Look first at the target's Phe46, a greasy aromatic ring on a helical surface. What would you set against it, and what would you place around it? The target is a bacterial tetratricopeptide repeat protein, from a family whose stacked helical hairpins often serve as docking surfaces for other proteins. The binder is a 91-residue minibinder that meets it mainly through its second and third helices. In the starting model, binder residues Phe50, Ile53 and Lys83 all touch Phe46. Every structure and every change in binding described here is a computer model's estimate, not a laboratory measurement.

Target sequence: MSPGSRFRYDLFLPHPARQPGTVKRKTLSALAVSKQDHYNEGMELFAQDRLEEAIAAYQRALEDDPGYSDALHALAMTYAHQEKLDEAIEIGKRLIEVAPDDELAYTSLSIFYQQKGMIAEAEHIAAQARTLSWKRQLSDKKNSGDS

Starting binder, the parent sequence at the outset: MRRRDRRSERERFREFREELEEIFEEFEEDLADLREEGDPSKSEILKVLFKYIDALMAALAASGVMDDEDARAASEAATDRMKKIVLKVLE

Co-folded model of the target and the binder:
């Protein structure tokens, strides 16, 4: 095996696809680390009761990845913790859009509607959460056949 | 909706408090298990916190006593206890 010849020839192309789009400031790896760091910062600030700072950190994570479901969920819960229910509902709807199979997203949104007194909306969303819960329980039963 | 069961609100509140204690025990067990299984990252520890804050919110919503001021205060107290434990672990 001649690693020198194959290494140089196969792995080291002189930038033919080096810069598709040429986004030098951020790589996909740097974006992934950045959104996770912002999300973790937000959760730690939340634990410290620094809620406005937590919201700002979650929003920075969402600037890096608008579909970051963990950050959307934490943001919605933080708004709900502040009793900012209109904001929590708006974010909860976005969470369902990015994670339509996540039963917690539906459960959370139903709770926000209930807290605001919007009972018909809460019941509608809760039915969807129950459907997803049944699907998950059936799946878990198949996967946990060894227990 | 049968959330406001005509059964005593006192019984519903007692059941809710029992559920809070169960959720808190599960939180402590999961956190301890996570720490014993390895050297968990800050992210892994904080996700346990949010998992159980979600569980507290769900329990309150299902309790039939969500509008009760004492029930909401009990949920907040449980949340605050969990936050303090996690912050100490992260030190």
């Amino acid at each position: 095996m001649s690693p020198g010849s194959r290494f140089r020839y196969d792995l080291f192309l002189p930038h033919p696809a080096r810069q598709p789009g040429t986004v030098k400031r951020k790589t996909l790896s740097a974006l992934a680390v950045s959104k996770q760091d912002h999300y973790n910062e937000g959760m730690e600030l939340f634990a410290q009761d620094r809620l406005e700072e937590a919201i700002a950190a979650y929003q920075r994570a969402l600037e890096d990845d608008p579909g970051y479901s963990d950050a959307l969920h934490a943001l919605a819960m933080t708004y709900a913790h502040q009793e900012k229910l209109d904001e929590a509902i708006e974010i909860g709807k976005r969470l369902i859009e990015v994670a339509p199979d996540d039963e917690l997203a539906y459960t959370s949104l139903s709770i926000f509607y209930q807290q605001k007194g919007m009972i018909a909306e809460a019941e509608h969303i809760a039915a969807q959460a129950r459907t997803l819960s049944w699907k998950r329980q059936l799946s878990d039963k198949k996967n946990s056949g060894d227990s | 909706m049968r959330r406001r069961d005509r059964r005593s609100e006192r019984e519903r509140f007692r059941e809710f408090r029992e559920e809070l204690e169960e959720i808190f025990e599960e939180f402590e067990e999961d956190l301890a298990d996570l720490r014993e299984e390895g050297d968990p990252s800050k992210s892994e520890i904080l996700k346990v916190l949010f998992k159980y804050i979600d569980a507290l919110m769900a329990a309150l919503a299902a309790s039939g006593v969500m509008d009760d001021e004492d029930a909401r205060a009990a949920s907040e107290a449980a949340t605050d206890r969990m936050k303090k434990i996690v912050l100490k672990v992260l030190e």

### Met66→Glu

Binder Met66 sits in the loop after helix 2, packed against target Gln114 and Gln115. This candidate replaces it with glutamate. Would you tag it better, worse or a tie?

Result: Worse, and by a large margin in the prediction. Glu66 only grazes Gln114, and the contact with Gln115 goes. A likely reason is that a charged side chain gives up the greasy bulk methionine supplied. The parent sequence stays as it was.

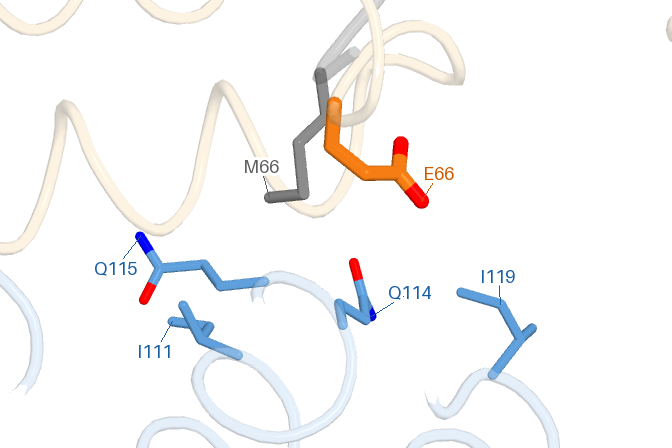
The Met66→Glu change, with the old side chain in gray, the new one in orange and target residues Ile111, Gln114, Gln115 and Ile119 in blue. Dashes in these pictures mark polar contacts in a single prediction; only those that persist from model to model count as bonds in the text.

### Asp54→His

On helix 2, binder Asp54 hydrogen-bonds to target His73 and packs on Met77. The change is to histidine. How does it alter affinity for the target?

Result: It probably raises it; the model predicts a plain improvement. His54 keeps Met77, adds packing on Thr107 and trades the His73 hydrogen bond for one to Ser108. Perhaps the larger, aromatic side chain covers more of this mixed patch while still offering polar groups. His54 is carried forward into the parent sequence.

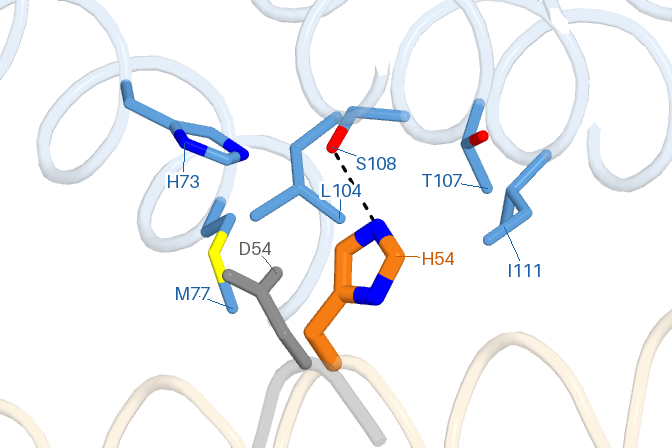
The Asp54→His change beside target residues His73, Met77, Leu104, Thr107, Ser108 and Ile111.

### Asp80→Asn

Binder Asp80, on helix 3, lies near target Asp49, negative facing negative. This candidate swaps in neutral asparagine. Does it sacrifice binding strength?

Result: No, predicted strength is preserved, about level with the parent sequence. Asn80 makes no steady contact with the target. Removing the like charge seems to gain little, perhaps because nothing attractive replaces it. The change is not carried forward.

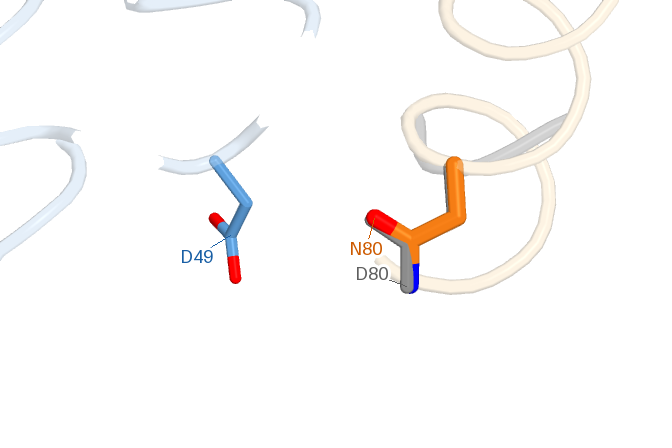
The Asp80→Asn change, shown with target Asp49.

### Ala58→Gln

Binder Ala58, on helix 2, just grazes target Ile111. Glutamine is longer and polar. Would you expect it to help this binder engage the target?

Result: No, predicted engagement seems essentially unaffected. Gln58 brushes Thr107 and Ile111 without settling on either, so the extra length probably adds little. Ala58 stays.

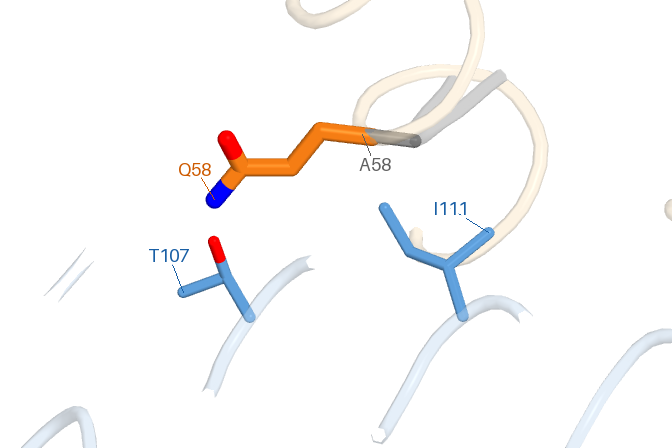
The Ala58→Gln change near target residues Thr107 and Ile111.

### Leu46→Val

Binder Leu46, on helix 2, packs on target Met43 and Glu44. Valine is also greasy, but shorter. Should this change be avoided?

Result: Yes, predicted binding drops sharply. Val46 still touches Met43 but loses Glu44, and nearby binder Ser43 loses its hydrogen bond to target Asn40. The shorter side chain probably fills the space less well. Leu46 stays.

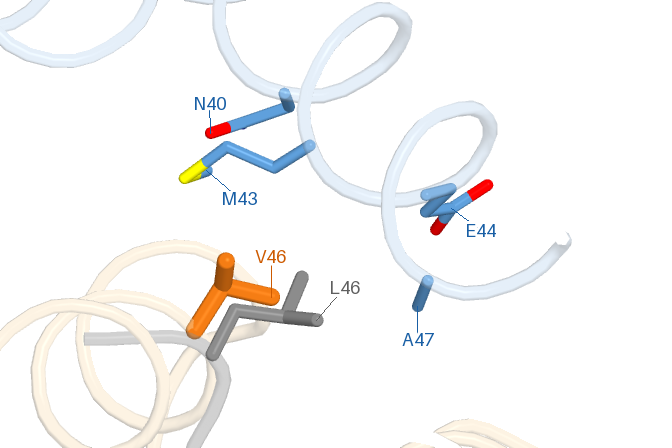
The Leu46→Val change, with target residues Asn40, Met43, Glu44 and Ala47.

### Leu46→Asn

The same leucine, with the same two contacts, now becomes asparagine, which is polar as well as short. Is the effect on affinity positive, negative or null?

Result: Negative, and large, by prediction. Asn46 keeps Met43 and loses Glu44, just as valine does. Lost greasy bulk would account for both candidates. The parent sequence is unchanged.

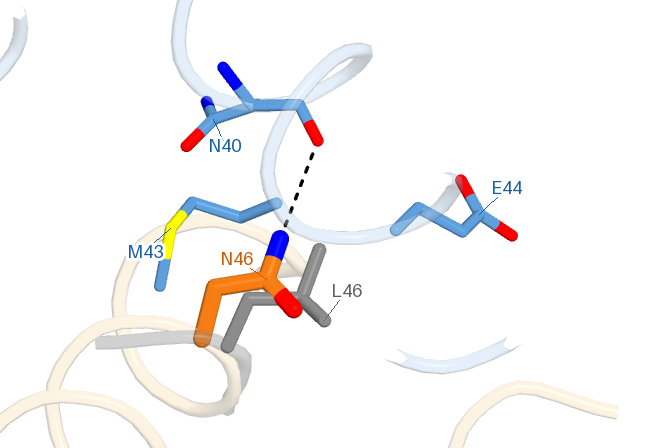
The Leu46→Asn change beside target residues Asn40, Met43 and Glu44, with the old binder laid onto the new pose.

### Ala62→Gln

Binder Ala62, near the end of helix 2, has no steady contact with the target. This candidate puts glutamine there. Better, worse or a tie?

Result: A tie, as modelled. Gln62 brushes target Gln114, while binder His54 loses its packing on Thr107. A long polar side chain making only a glancing touch probably contributes little. Ala62 stays.

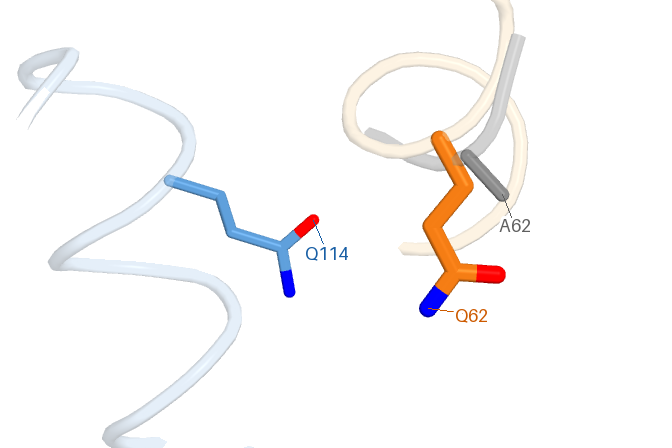
The Ala62→Gln change near target Gln114.

### Ala61→Ile

Its neighbor, binder Ala61, does pack on the target, against Ile111. Isoleucine offers more greasy surface. How does the change alter affinity?

Result: It probably lowers it, by a large margin. Ile61 holds Ile111 and adds Gln114, yet contacts elsewhere suffer: Ser43 loses its hydrogen bond to Asn40, Phe50 its packing on Met77, and Met66 its packing on Gln114. The added bulk may crowd a close fit. Ala61 stays.

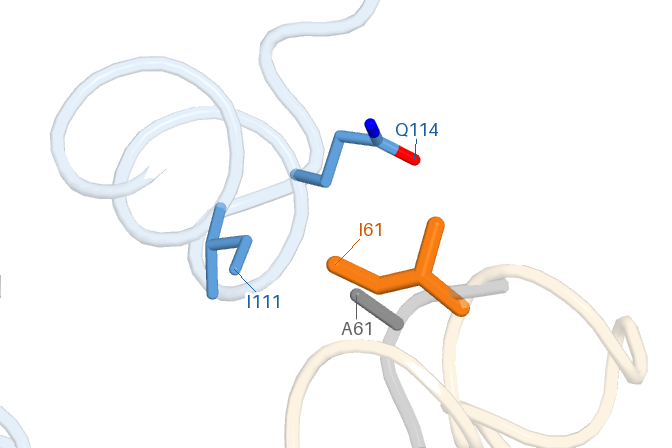
The Ala61→Ile change against target residues Ile111 and Gln114.

### Phe50→Trp

Binder Phe50, on helix 2, touches target Met43, Phe46, Ala74 and Met77. Tryptophan is a larger aromatic. Does the change sacrifice binding strength?

Result: Yes, the model predicts a large sacrifice. Trp50 keeps all four contacts. Nearby, binder Met57 gains Met77 while Ile53 loses it. The contact list alone doesn't explain so large a fall; the ring's extra size may strain the fit. Phe50 stays.

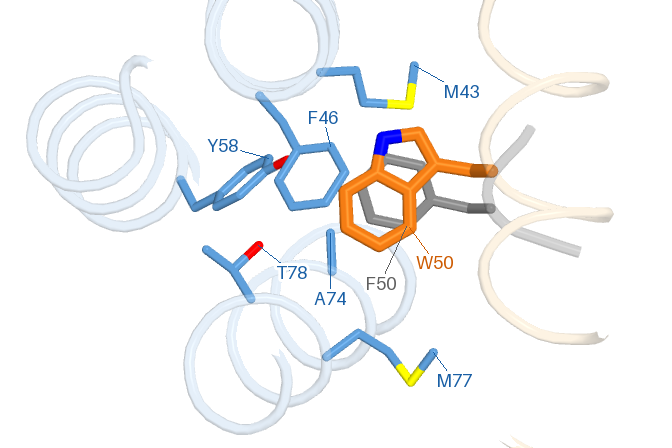
The Phe50→Trp change among target residues Met43, Phe46, Tyr58, Ala74, Met77 and Thr78.

### Phe50→Met

From the same four contacts, this candidate goes to methionine, greasy but not aromatic. Would you expect it to help the binder engage the target?

Result: No, it should hinder engagement, a plain predicted loss. Met50 keeps Met43, Ala74 and Met77 but drops Phe46. Binder Met57 gains Met77, and His54 loses Thr107. The missing aromatic ring is a plausible cause. The parent sequence is unchanged.

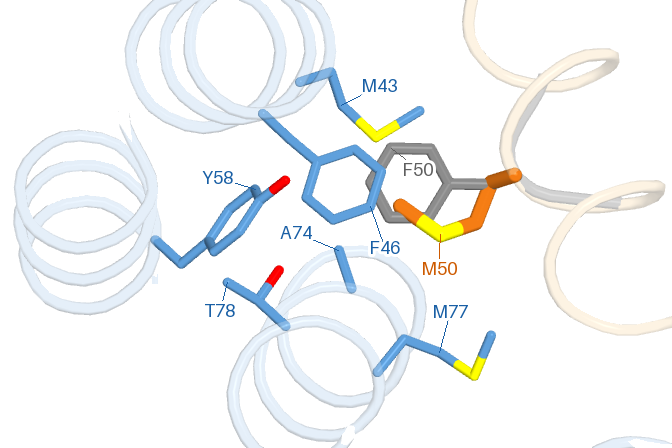
The Phe50→Met change among target residues Met43, Phe46, Tyr58, Ala74, Met77 and Thr78.

### Ile53→Leu

Just before His54 on helix 2, binder Ile53 packs on target Phe46 and Met77. Leucine has the same number of carbons, arranged differently. Should the change be avoided?

Result: Yes, predicted binding drops plainly. Leu53 keeps Phe46 but loses Met77, as does binder Phe50. His54 gives up Thr107 and its hydrogen bond to Ser108, packing on His73 instead, while Met66 gains Ile111. Side-chain shape seems to matter here, even at equal size. Ile53 stays.

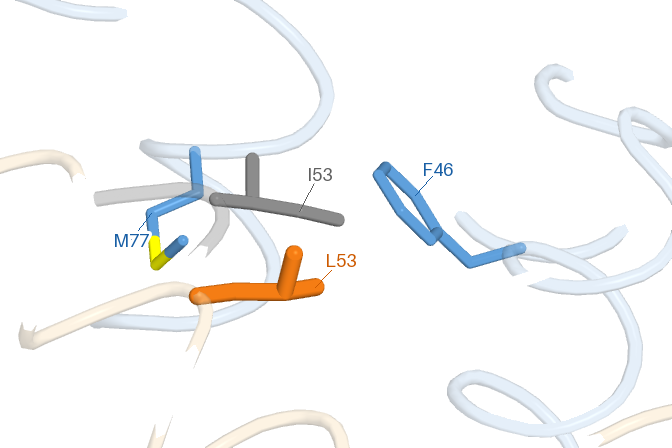
The Ile53→Leu change beside target residues Phe46 and Met77.

### Ser43→Glu

Binder Ser43, near the start of helix 2, hydrogen-bonds to target Asn40. Glutamate is longer and negatively charged. Is the effect on affinity positive, negative or null?

Result: Positive, a plain predicted gain. Glu43 keeps the hydrogen bond to Asn40 and packs on both Tyr39 and Asn40, though it also sits near the like charge of Asp70. The longer side chain's extra contact probably outweighs that repulsion. Glu43 joins His54 in the parent sequence.

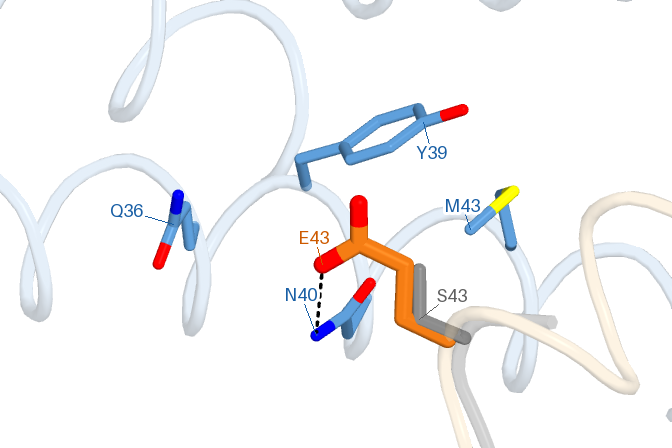
The Ser43→Glu change near target residues Gln36, Tyr39, Asn40 and Met43.

### Lys47→Leu

Binder Lys47, on helix 2, packs on target Tyr39 and forms a salt bridge with Asp70. This candidate has leucine instead. Better, worse or a tie?

Result: Worse, plainly so in the prediction. Leu47 still packs on Tyr39 but cannot pair with Asp70. Binder Glu43 also loses its hydrogen bond to Asn40, and His54 its packing on Leu104. The lost positive charge is a likely cause. Lys47 stays.

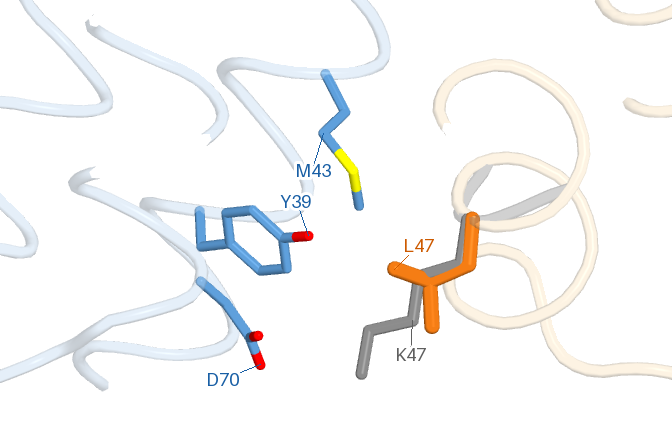
The Lys47→Leu change beside target residues Tyr39, Met43 and Asp70.

### Lys83→Leu

On helix 3, binder Lys83 packs on target Phe46 and Ala47 and forms a salt bridge with Asp49. Leucine keeps grease but no charge. How does the change alter affinity?

Result: It probably lowers it, by a large margin. The model cannot settle on a trustworthy placement for this candidate, so its new contacts can't be read. Losing the charge that pairs with Asp49 may be part of the reason. Lys83 stays.

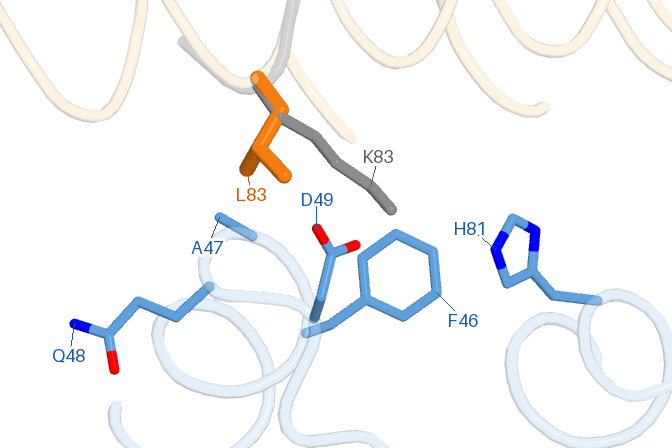
The Lys83→Leu change, with the variant laid onto the earlier design's pose, near target residues Phe46, Ala47, Gln48, Asp49 and His81.

### Leu87→Lys

Further along helix 3, binder Leu87 packs on target Ala47 and Gln48. The change brings in a lysine. Does it sacrifice binding strength?

Result: Yes, and the predicted sacrifice is large. Lys87 touches the same two residues, so the contacts don't explain the drop. Placing a charge where a greasy side chain sat is one possible cause. Leu87 stays.

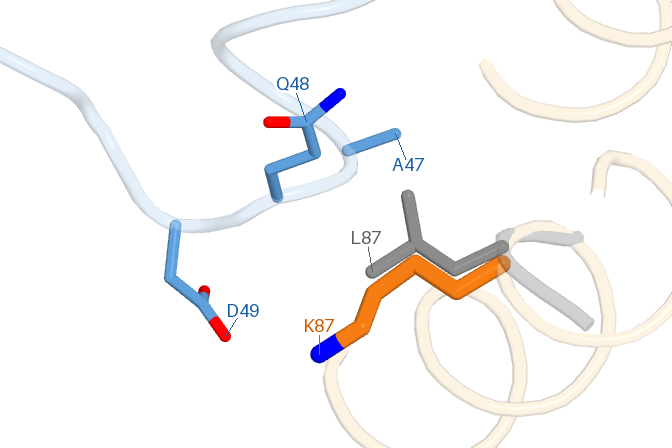
The Leu87→Lys change near target residues Ala47, Gln48 and Asp49, with the old binder laid onto the new pose.

### Phe50→Leu

Back to binder Phe50 and its contacts with Met43, Phe46, Ala74 and Met77. Leucine is greasy, smaller and not aromatic. Would you expect it to help?

Result: No, it should hinder engagement, with a large predicted loss. Leu50 drops Phe46 and picks up His73. Binder Glu43 loses its packing and hydrogen bond to Asn40, though Leu46 gains Asn40 and Met57 gains Met77. The smaller side chain probably leaves space unfilled. Phe50 stays.

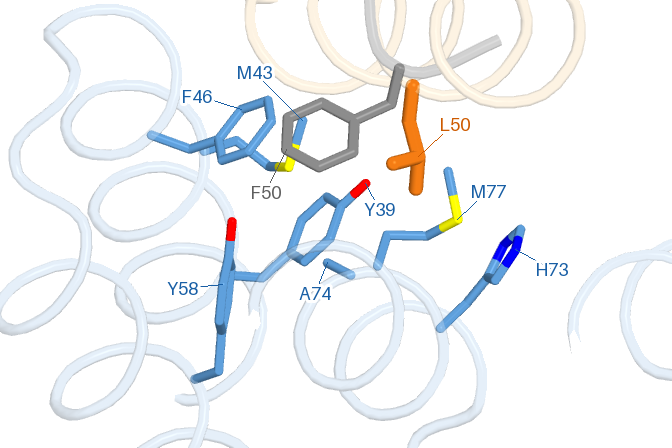
The Phe50→Leu change among target residues Tyr39, Met43, Phe46, Tyr58, His73, Ala74 and Met77.

### Ile53→Thr

Binder Ile53, packed on Phe46 and Met77, now becomes threonine, smaller and partly polar. Should this be avoided?

Result: Yes, predicted binding drops plainly. Thr53 keeps both contacts, while binder Met57 loses Phe112. Less greasy surface is a reasonable guess at the cause. Ile53 stays.

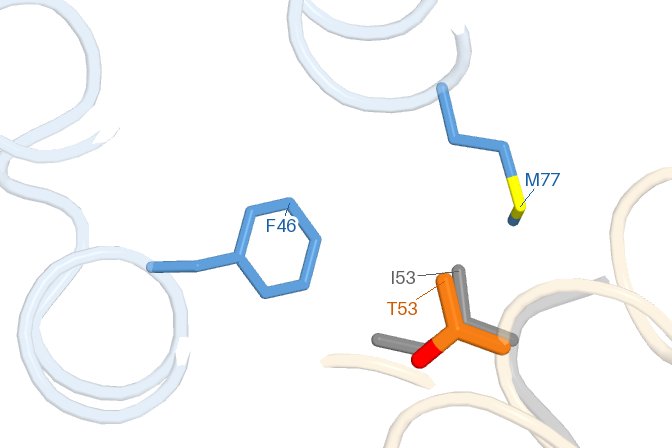
The Ile53→Thr change beside target residues Phe46 and Met77.

### Lys47→Ile

Binder Lys47, with its packing on Tyr39 and salt bridge to Asp70, becomes isoleucine. Is the effect on affinity positive, negative or null?

Result: Negative, a plain predicted loss. Ile47 makes no steady contact. Glu43 is no longer close to Asp70's like charge, but that relief doesn't rescue the candidate. As with leucine, the missing positive charge is the likely cause. Lys47 stays.

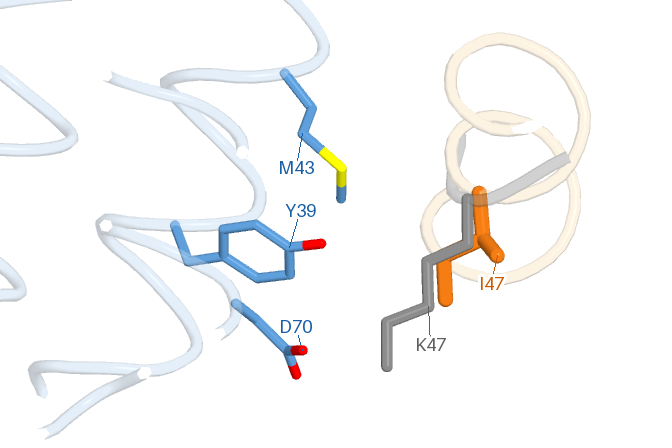
The Lys47→Ile change near target residues Tyr39, Met43 and Asp70.

### What the target wants

The best design overall is the parent sequence carrying Asp54→His and Ser43→Glu, predicted to bind far better than the start.

Final binder: MRRRDRRSERERFREFREELEEIFEEFEEDLADLREEGDPSKEEILKVLFKYIHALMAALAASGVMDDEDARAASEAATDRMKKIVLKVLE

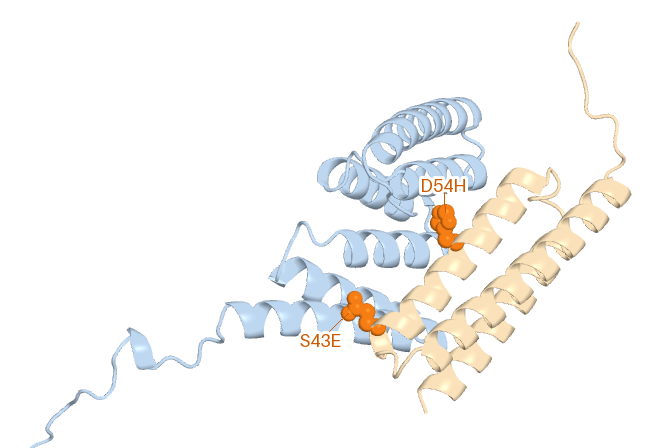
The whole final complex, with the target in pale blue, the binder in pale orange and the side chains that differ from the start as orange spheres.

So what do the predictions favor? At the center, a phenylalanine at binder position 50, facing Met43, Phe46, Ala74 and Met77: the larger tryptophan and the non-aromatic leucine and methionine all lose. Beside it, they favor isoleucine at 53 and leucine at 46, where each substitute tried does worse. Leucine at 87 and methionine at 66 also look valuable, though each rests on a single charged replacement.

Around that greasy core, the predictions favor lysines at 47 and 83, which pair with target Asp70 and Asp49. Histidine suits 54, near Met77 and Ser108, and glutamate suits 43, reaching Tyr39 and Asn40.

What is best avoided? Charge in place of grease at 66 and 87, grease in place of charge at 47 and 83, and isoleucine's bulk at 61, where alanine seems to fit better. Positions 58, 62 and 80 tolerate the one change tried at each, so they offer freedom rather than gain.